Nanobody substitutions against an Anolis carolinensis galectin

The target is a galectin from Anolis carolinensis.

Target sequence: MVLVSGSVQRSCKRFQIDFQCGSAPSPRPDVAFHFNARFDESCMVGNSFERGNWQHEQRKQDMPFRKGHPFEIRFLVTNGSFKVAVDGRHVFEFIHRIPLYRVEAISVSGGIEVASINFQGPVRSRLFGGRS

Starting nanobody, numbered sequentially along the chain: QVQLVETGGGSVQAGDSLTLSCAASERNIESYGMGWYRQVPGKEREPVAALNAGGVEGNYADSVEGRFTISRDNAKNTMYLRMSSLKPEDTAVYYCAALRAISKTFLRIYWGQGTQVTVSS

Modelled complex:
């Protein structure tokens, strides 16, 4: 499980966490999971970047983040999907498109101030209950 | 770059114990998030056990809790997985992984090559 904590800047329009299939900026690596919070569209967007192209967007019209407020995001990586919880509530699930072993880096960018990125061990399923 | 080398895999019978080792090429492994994953052919890797950066207590998947113990020897730059009461369902390739924060906004993931564990009934 990956834990990202920080705060949303008051001026934030968007931010993203990318699970990348490479560390080098050029050529741009494939992205197994692009998690993008969009305040200007009031939604969360999941996508993959494959061989230089964005794929089909998975959109959820929900905004669990607030501008100017702290947050904690937990990414649970299962054998079938990425599960996302914000402040202890499950908010998003993204079925794997790219094999997990290709993921070599996690990057964070956009209108947030990151306090930490940490790895934590397996999490009991109660946090990520069976609702999707 | 961090290189991880797993050892200690092999074939055993149900009920036996094995200890896997993951030797790291760089010092100060206590500052990394580290863990063990396993993969059965045709399935994705699944988490087994982990230690948080600076942590000493393990976190375990439900399927192995009470049977497996993760530990770290910082002086030897080595992480361990002690597996006891092995079952045929534990048959898999076991990978160690390390997560190193390069900055507050960039985290690098390193994988070992894997070691086979086969448990016969």
């Amino acid at each position: 499980m990956v834990l990202v904590s920080g705060s949303v800047q008051r001026s934030c329009k968007r931010f993203q966490i990318d699970f990348q299939c490479g560390s080098a900026p050029s050529p741009r690596p494939d992205v197994a999971f692009h998690f993008n919070a969009r305040f200007d569209e009031s939604c969360m967007v999941g996508n993959s970047f494959e061989r230089g192209n964005w794929q089909h967007e998975q959109r959820k019209q929900d905004m669990p983040f607030r501008k100017g407020h702290p947050f904690e995001i937990r990414f649970l990586v299962t054998n079938g999907s990425f599960k996302v919880a914000v402040d202890g509530r499950h908010v998003f699930e993204f079925i794997h498109r790219i094999p997990l072993y290709r993921v070599e880096a996690i990057s964070v960018s956009g209108g947030i101030e990151v306090a930490s990125i940490n790895f934590q061990g397996p999490v009991r399923s109660r946090l990520f209950g069976g609702r999707s | 770059q961090v290189q991880l080398v797993e050892t200690g895999g092999g074939s055993v019978q149900a009920g036996d114990s094995l200890t896997l080792s993951c030797a790291a090429s760089e010092r100060n492994i206590e500052s990394y998030g580290m863990g063990w994953y396993r993969q059965v052919p045709g399935k994705e890797r699944e988490p087994v056990a982990a230690l948080n950066a600076g942590g000493v207590e393990g976190n375990y998947a439900d399927s192995v809790e009470g049977r497996f113990t993760i530990s770290r020897d910082n002086a030897k730059n080595t992480m361990y997985l002690r597996m006891s009461s092995l079952k045929p369902e534990d048959t898999a390739v076991y990978y160690c992984a390390a997560l190193r924060a390069i900055s507050k906004t960039f985290l690098r993931i390193y994988w070992g090559q894997g070691t086979q564990v086969t448990v016969s009934s």

Every structure and outcome here is a computed prediction, with no measured affinity behind it.

The first variant combines A50→V and N59→F in CDR2 with I109→N in CDR3, and is computed to be strongly unfavorable relative to the start. Originally, binder A50 rests against target F119 and G121, N59 meets G121, and I109 lies against target V103, E104 and I106, with a backbone hydrogen bond to E104. The variant has no reliable docked structure, so its contacts are unknown. Crowding in CDR2 or a polar amide beside hydrophobic target residues could each be responsible. The starting design remains the incumbent, the design on which the next variant is built.

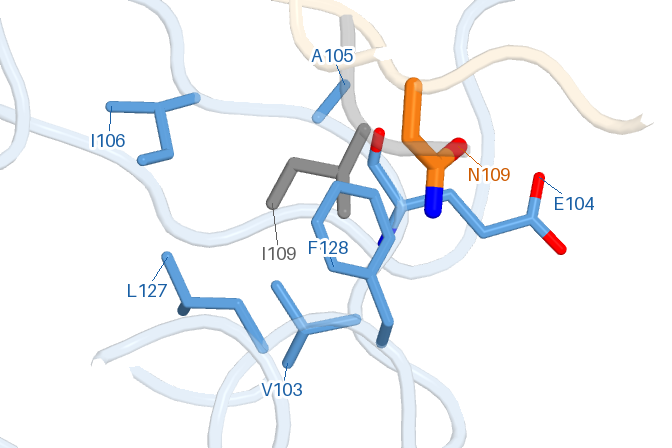
Binder I109→N near target V103, E104 and I106, with the old side chain gray, the new one orange and target residues blue. Dashes in these pictures mark polar contacts in a single prediction; some don't hold up in repeat predictions, and the text doesn't count them.

With E30→S in CDR1 and F106→Y in CDR3, the modelled interface improves. Binder position 30 has no steady target contact in either form. F106 touched target S23, A105 and S107, and the tyrosine retains the latter two. It preserves an aromatic ring against the strand while adding a hydroxyl that may suit the polar surroundings, but the contacts do not explain the gain or say which substitution supplies it. Both are carried forward.

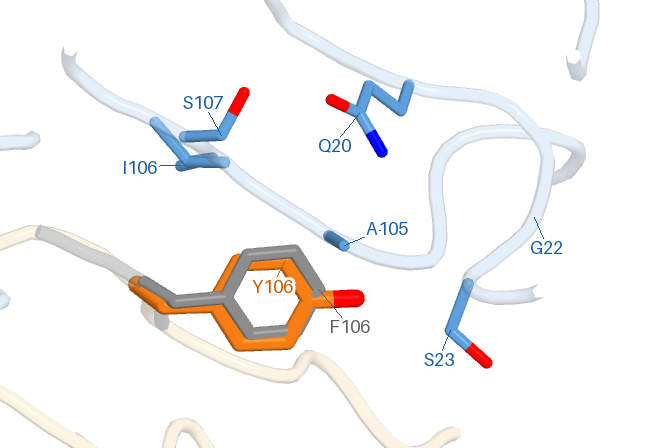
Binder F106→Y beside target S23, A105 and S107.

Next come N59→H and Y106→D, and the modelled interface deteriorates sharply. In the incumbent, N59 touches target G121 and Y106 covers target A105 and S107. The variant cannot be placed with confidence. Trading a broad ring for a short carboxylate plausibly sacrifices packing on that strand, although the histidine may also contribute. Neither is kept.

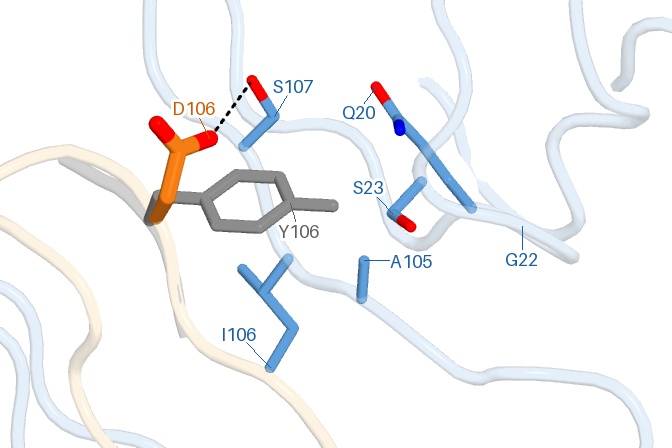
Binder Y106→D beside target S23, A105 and S107.

N52→Q, alone in CDR2, is computed to be roughly neutral. Binder N52 lies against target Q120 and hydrogen bonds to the backbone of G121, whereas the longer glutamine only grazes F119 and Q120. The thinner contact carries no clear cost, suggesting that this hydrogen bond is dispensable. The incumbent keeps N52.

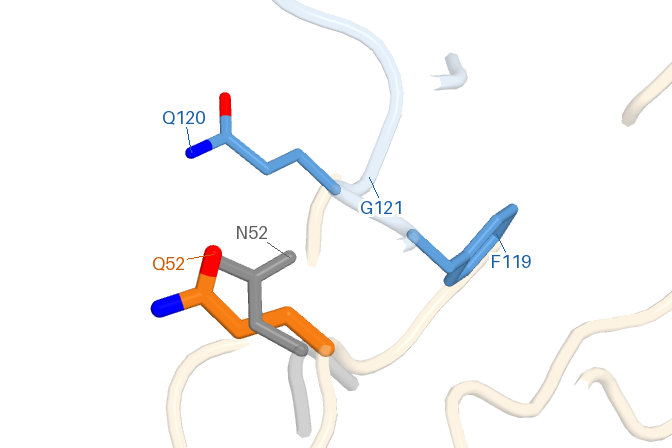
Binder N52→Q near target F119, Q120 and G121.

The CDR1 substitution G33→D is computed to be unfavorable. Glycine hardly reaches target F119, while aspartate contacts it and hydrogen bonds to its backbone. Binder Y37, E44 and A61 also gain interactions with target F119, L100 and P122, respectively. However, binder N52 loses its bond to target G121, and K104 leaves target V114. Those losses, or the cost of stripping water from a charge beside an aromatic ring, may outweigh the additions. G33 stays.

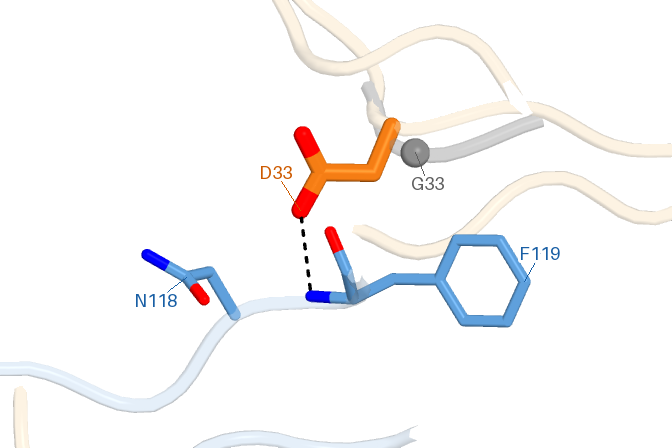
Binder G33→D next to target N118 and F119.

Combining N52→F, N59→R and R108→H makes the modelled interface deteriorate greatly. The two binder asparagines sat against target Q120 and G121, and R108 against the target loop residue S23. No dependable pose emerges to show the replacements' contacts. Two much larger CDR2 side chains may fit poorly around G121, but their effect cannot be separated from that of losing R108. The incumbent is unchanged.

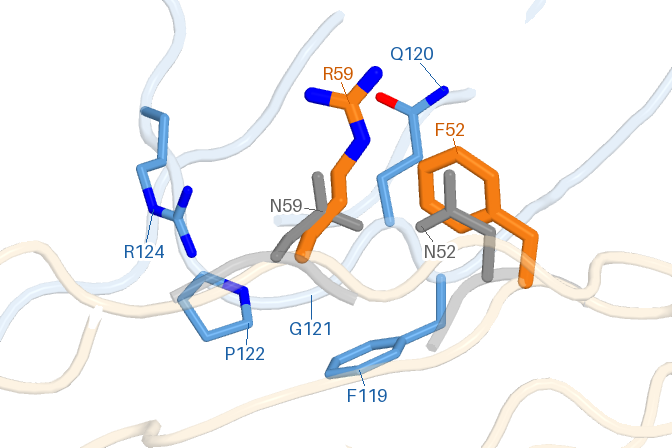
Binder N52→F and N59→R near target Q120, G121, P122 and R124.

A variant with L99→F, S103→N and R108→Y, all in CDR3, is computed to be highly unfavorable. Beforehand, L99 contacts target F119, S103 just brushes target I117, and R108 leans on target S23. Afterward, the binding arrangement is too uncertain to read. An altered loop conformation is one possible cause, but this variant alone cannot assign blame. The set is dropped.

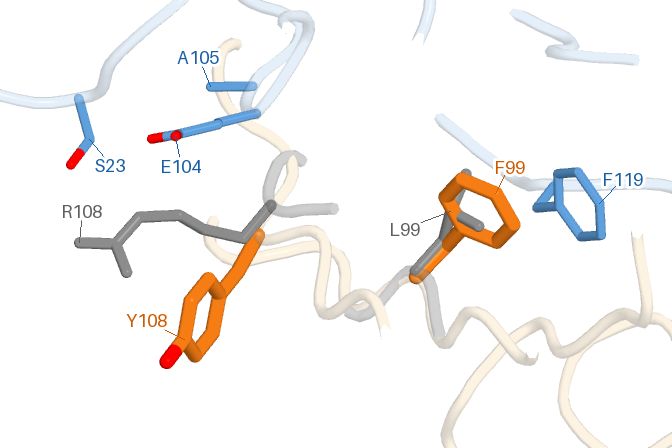
Binder R108→Y and L99→F, with the variant overlaid on the incumbent's pose, near target S23, E104, A105 and F119.

N52→D, S103→G and K104→N together bring a large deterioration in the modelled interface. In the incumbent, N52 engages target Q120 and G121, S103 skims I117, and K104 touches V114. With no trustworthy complex for the variant, the explanation is tentative: aspartate gives up the amide's hydrogen bond donor, glycine may loosen CDR3, and asparagine lacks lysine's long aliphatic stem. None is retained.

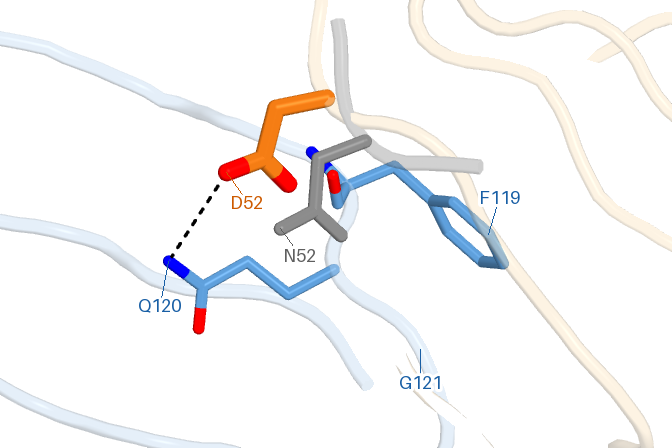
Binder N52→D near target F119, Q120 and G121.

For G33→R, S103→K and Y106→W, the computed result is very unfavorable. Binder G33 and S103 had only marginal contact with target F119 and I117, while Y106 lay over target A105 and S107. All three replacements add bulk and two add positive charge, so crowding is a reasonable guess, though there is no credible pose to check it against. The incumbent stands.

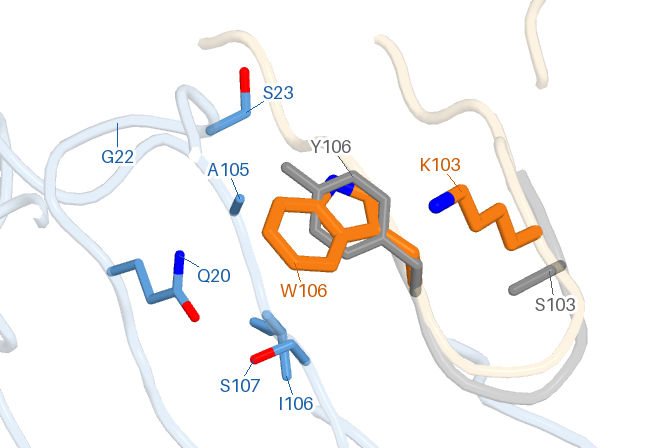
Binder Y106→W and S103→K, with target S23, A105 and S107 among the residues drawn.

On its own, G33→I causes the modelled interface to deteriorate severely. Isoleucine makes real contact with target F119, but binder A50 loses its own contact there, and K104 separates from target V114. Since both an acidic and a hydrophobic replacement fare poorly, as does the combination containing arginine, position 33 probably needs glycine's small size or backbone freedom. Glycine is retained.

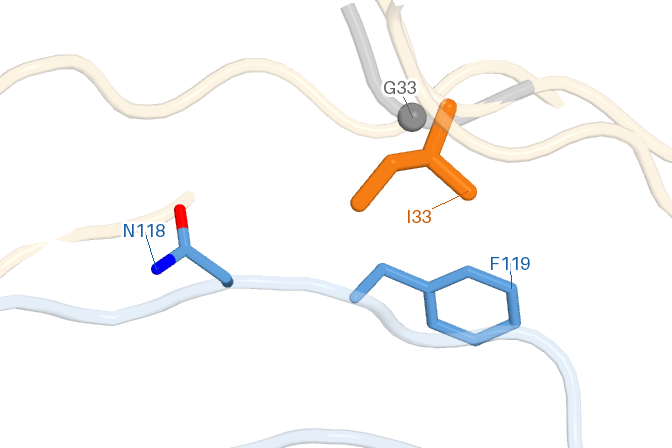
Binder G33→I next to target N118 and F119.

The pair A50→N and L99→I is computed to be unfavorable. Binder A50 touched target F119 and G121, but asparagine keeps only G121. Isoleucine at 99 still meets F119, as leucine did. Elsewhere, binder N59 and K104 lose target G121 and V114, respectively. A polar group at 50 or a differently branched chain at 99 may disturb the fit around the target's ring. Both are discarded.

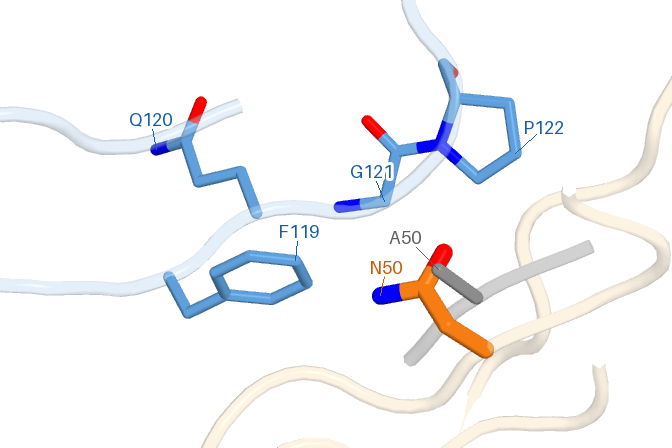
Binder A50→N near target F119, G121 and P122.

When L99→F is made alone, the modelled interface improves. Phenylalanine contacts target F119 just as leucine did, and its aromatic surface may be a better match. Binder E44 gains contact with target H96 and a hydrogen bond to the L100 backbone, while L107 reaches target V2, although K104 loses V114. F99 joins the incumbent. The earlier setback with this substitution therefore probably came from S103→N, R108→Y or the combination.

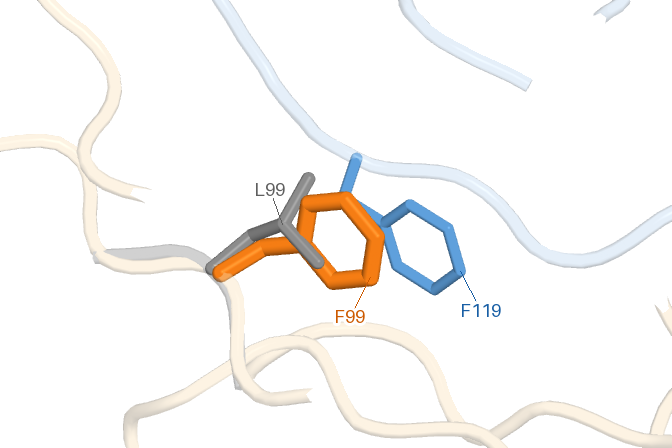
Binder L99→F beside target F119.

N52→T with R108→P is computed to be markedly unfavorable. Threonine stays against target Q120 but loses the hydrogen bond to G121. Proline gives up target S23 and scarcely reaches E104 and A105. Binder E44 and W111 also lose packing against target L100 and Y101. Proline is a natural suspect because it constrains the chain between binder L107 and I109, which both pair with the target backbone, but its effect is not isolated. Neither substitution is adopted.

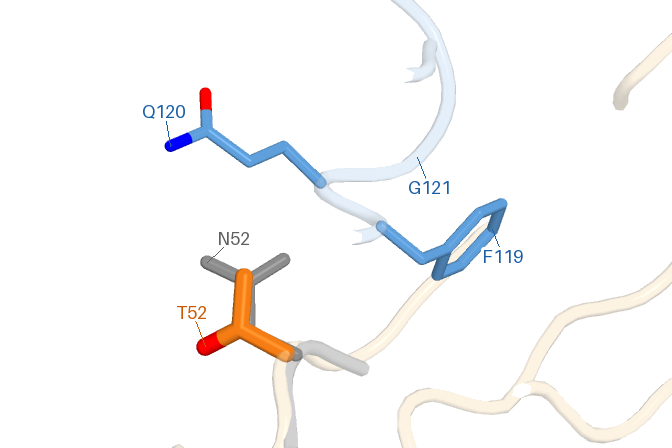
Binder N52→T near target F119, Q120 and G121.

Under N59→S, R108→M and I109→F, the modelled interface deteriorates substantially. Serine retains target G121 but loses P122, and methionine still touches target S23. Phenylalanine preserves the contacts with target E104 and I106, including the backbone bond, and adds V103. Elsewhere, binder P47 gains target P122, K104 trades target A115 for V114, and N52 loses its bond to G121. These modest shifts do not readily explain so large a decline. The incumbent carries on.

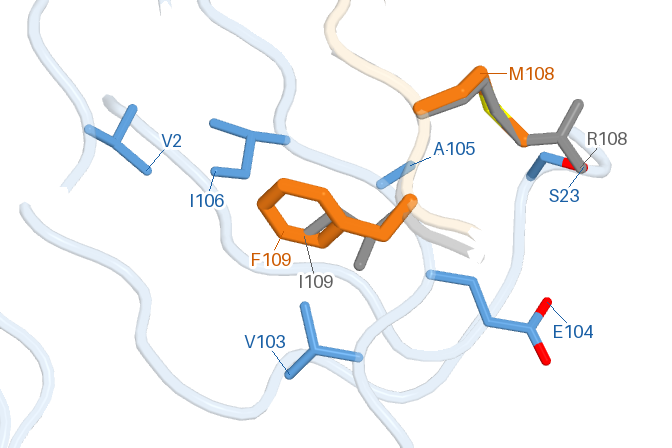
Binder I109→F and R108→M near target S23, V103, E104 and I106.

The CDR1 substitutions N28→T and M34→L, together with I109→V, are computed to be favorable. Binder position 28 has no steady contact before or after, and position 34 only grazes target F119 in both forms. Valine keeps the packing and backbone bond with target E104 while giving up I106. A compact, beta-branched residue may suit this strand pairing, or the CDR1 changes may help indirectly; the contacts do not settle it. All three are kept.

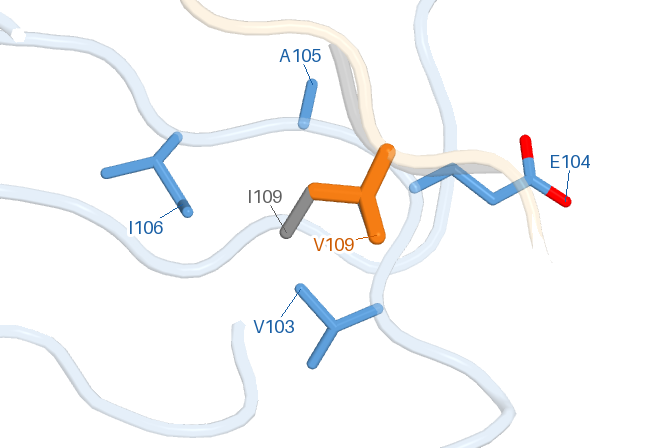
Binder I109→V beside target V103, E104, A105 and I106.

This variant is the best overall, and its confidently modelled interface is computed to be far more favorable than the starting one. It carries N28→T, E30→S, M34→L, L99→F, F106→Y and I109→V.

Final sequence: QVQLVETGGGSVQAGDSLTLSCAASERTISSYGLGWYRQVPGKEREPVAALNAGGVEGNYADSVEGRFTISRDNAKNTMYLRMSSLKPEDTAVYYCAAFRAISKTYLRVYWGQGTQVTVSS

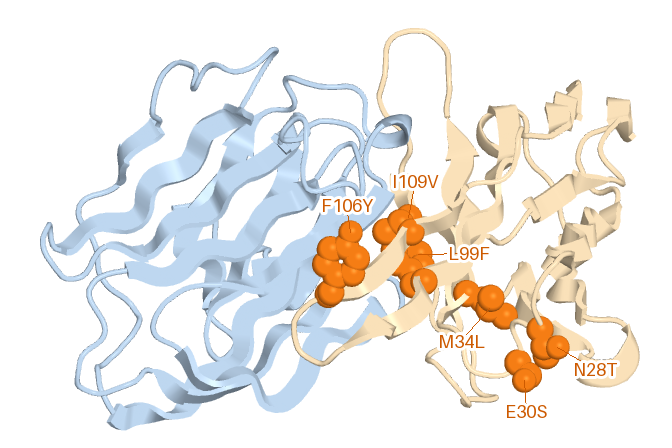
The final complex, with the target pale blue, the binder pale orange and side chains that differ from the start as orange spheres.

Against this galectin, the predictions favor a CDR3 that pairs with a target strand, with binder T105, L107 and V109 making backbone bonds to target V108, I106 and E104. They favor tyrosine at 106 over target A105 and S107, a compact branched side chain at 109, and retaining R108 beside target S23, although these positions were only changed in combinations. Around target F119, the preferred arrangement is an aromatic residue at binder 99, glycine at 33 and, less certainly, a small nonpolar residue at 50.

Around that core, the model places binder N52 and N59 along target Q120 to P122, with glutamine tolerated at 52. The framework contributes too, though it was never varied: binder D62 and E65 form salt bridges with target R124, and E44, R45 and W111 engage the region around target L100 and Y101. The predictions argue against a larger residue at 33 and, on evidence from combined substitutions, against extra bulk in CDR2, aspartate or tryptophan at 106, proline at 108, and asparagine or phenylalanine at 109.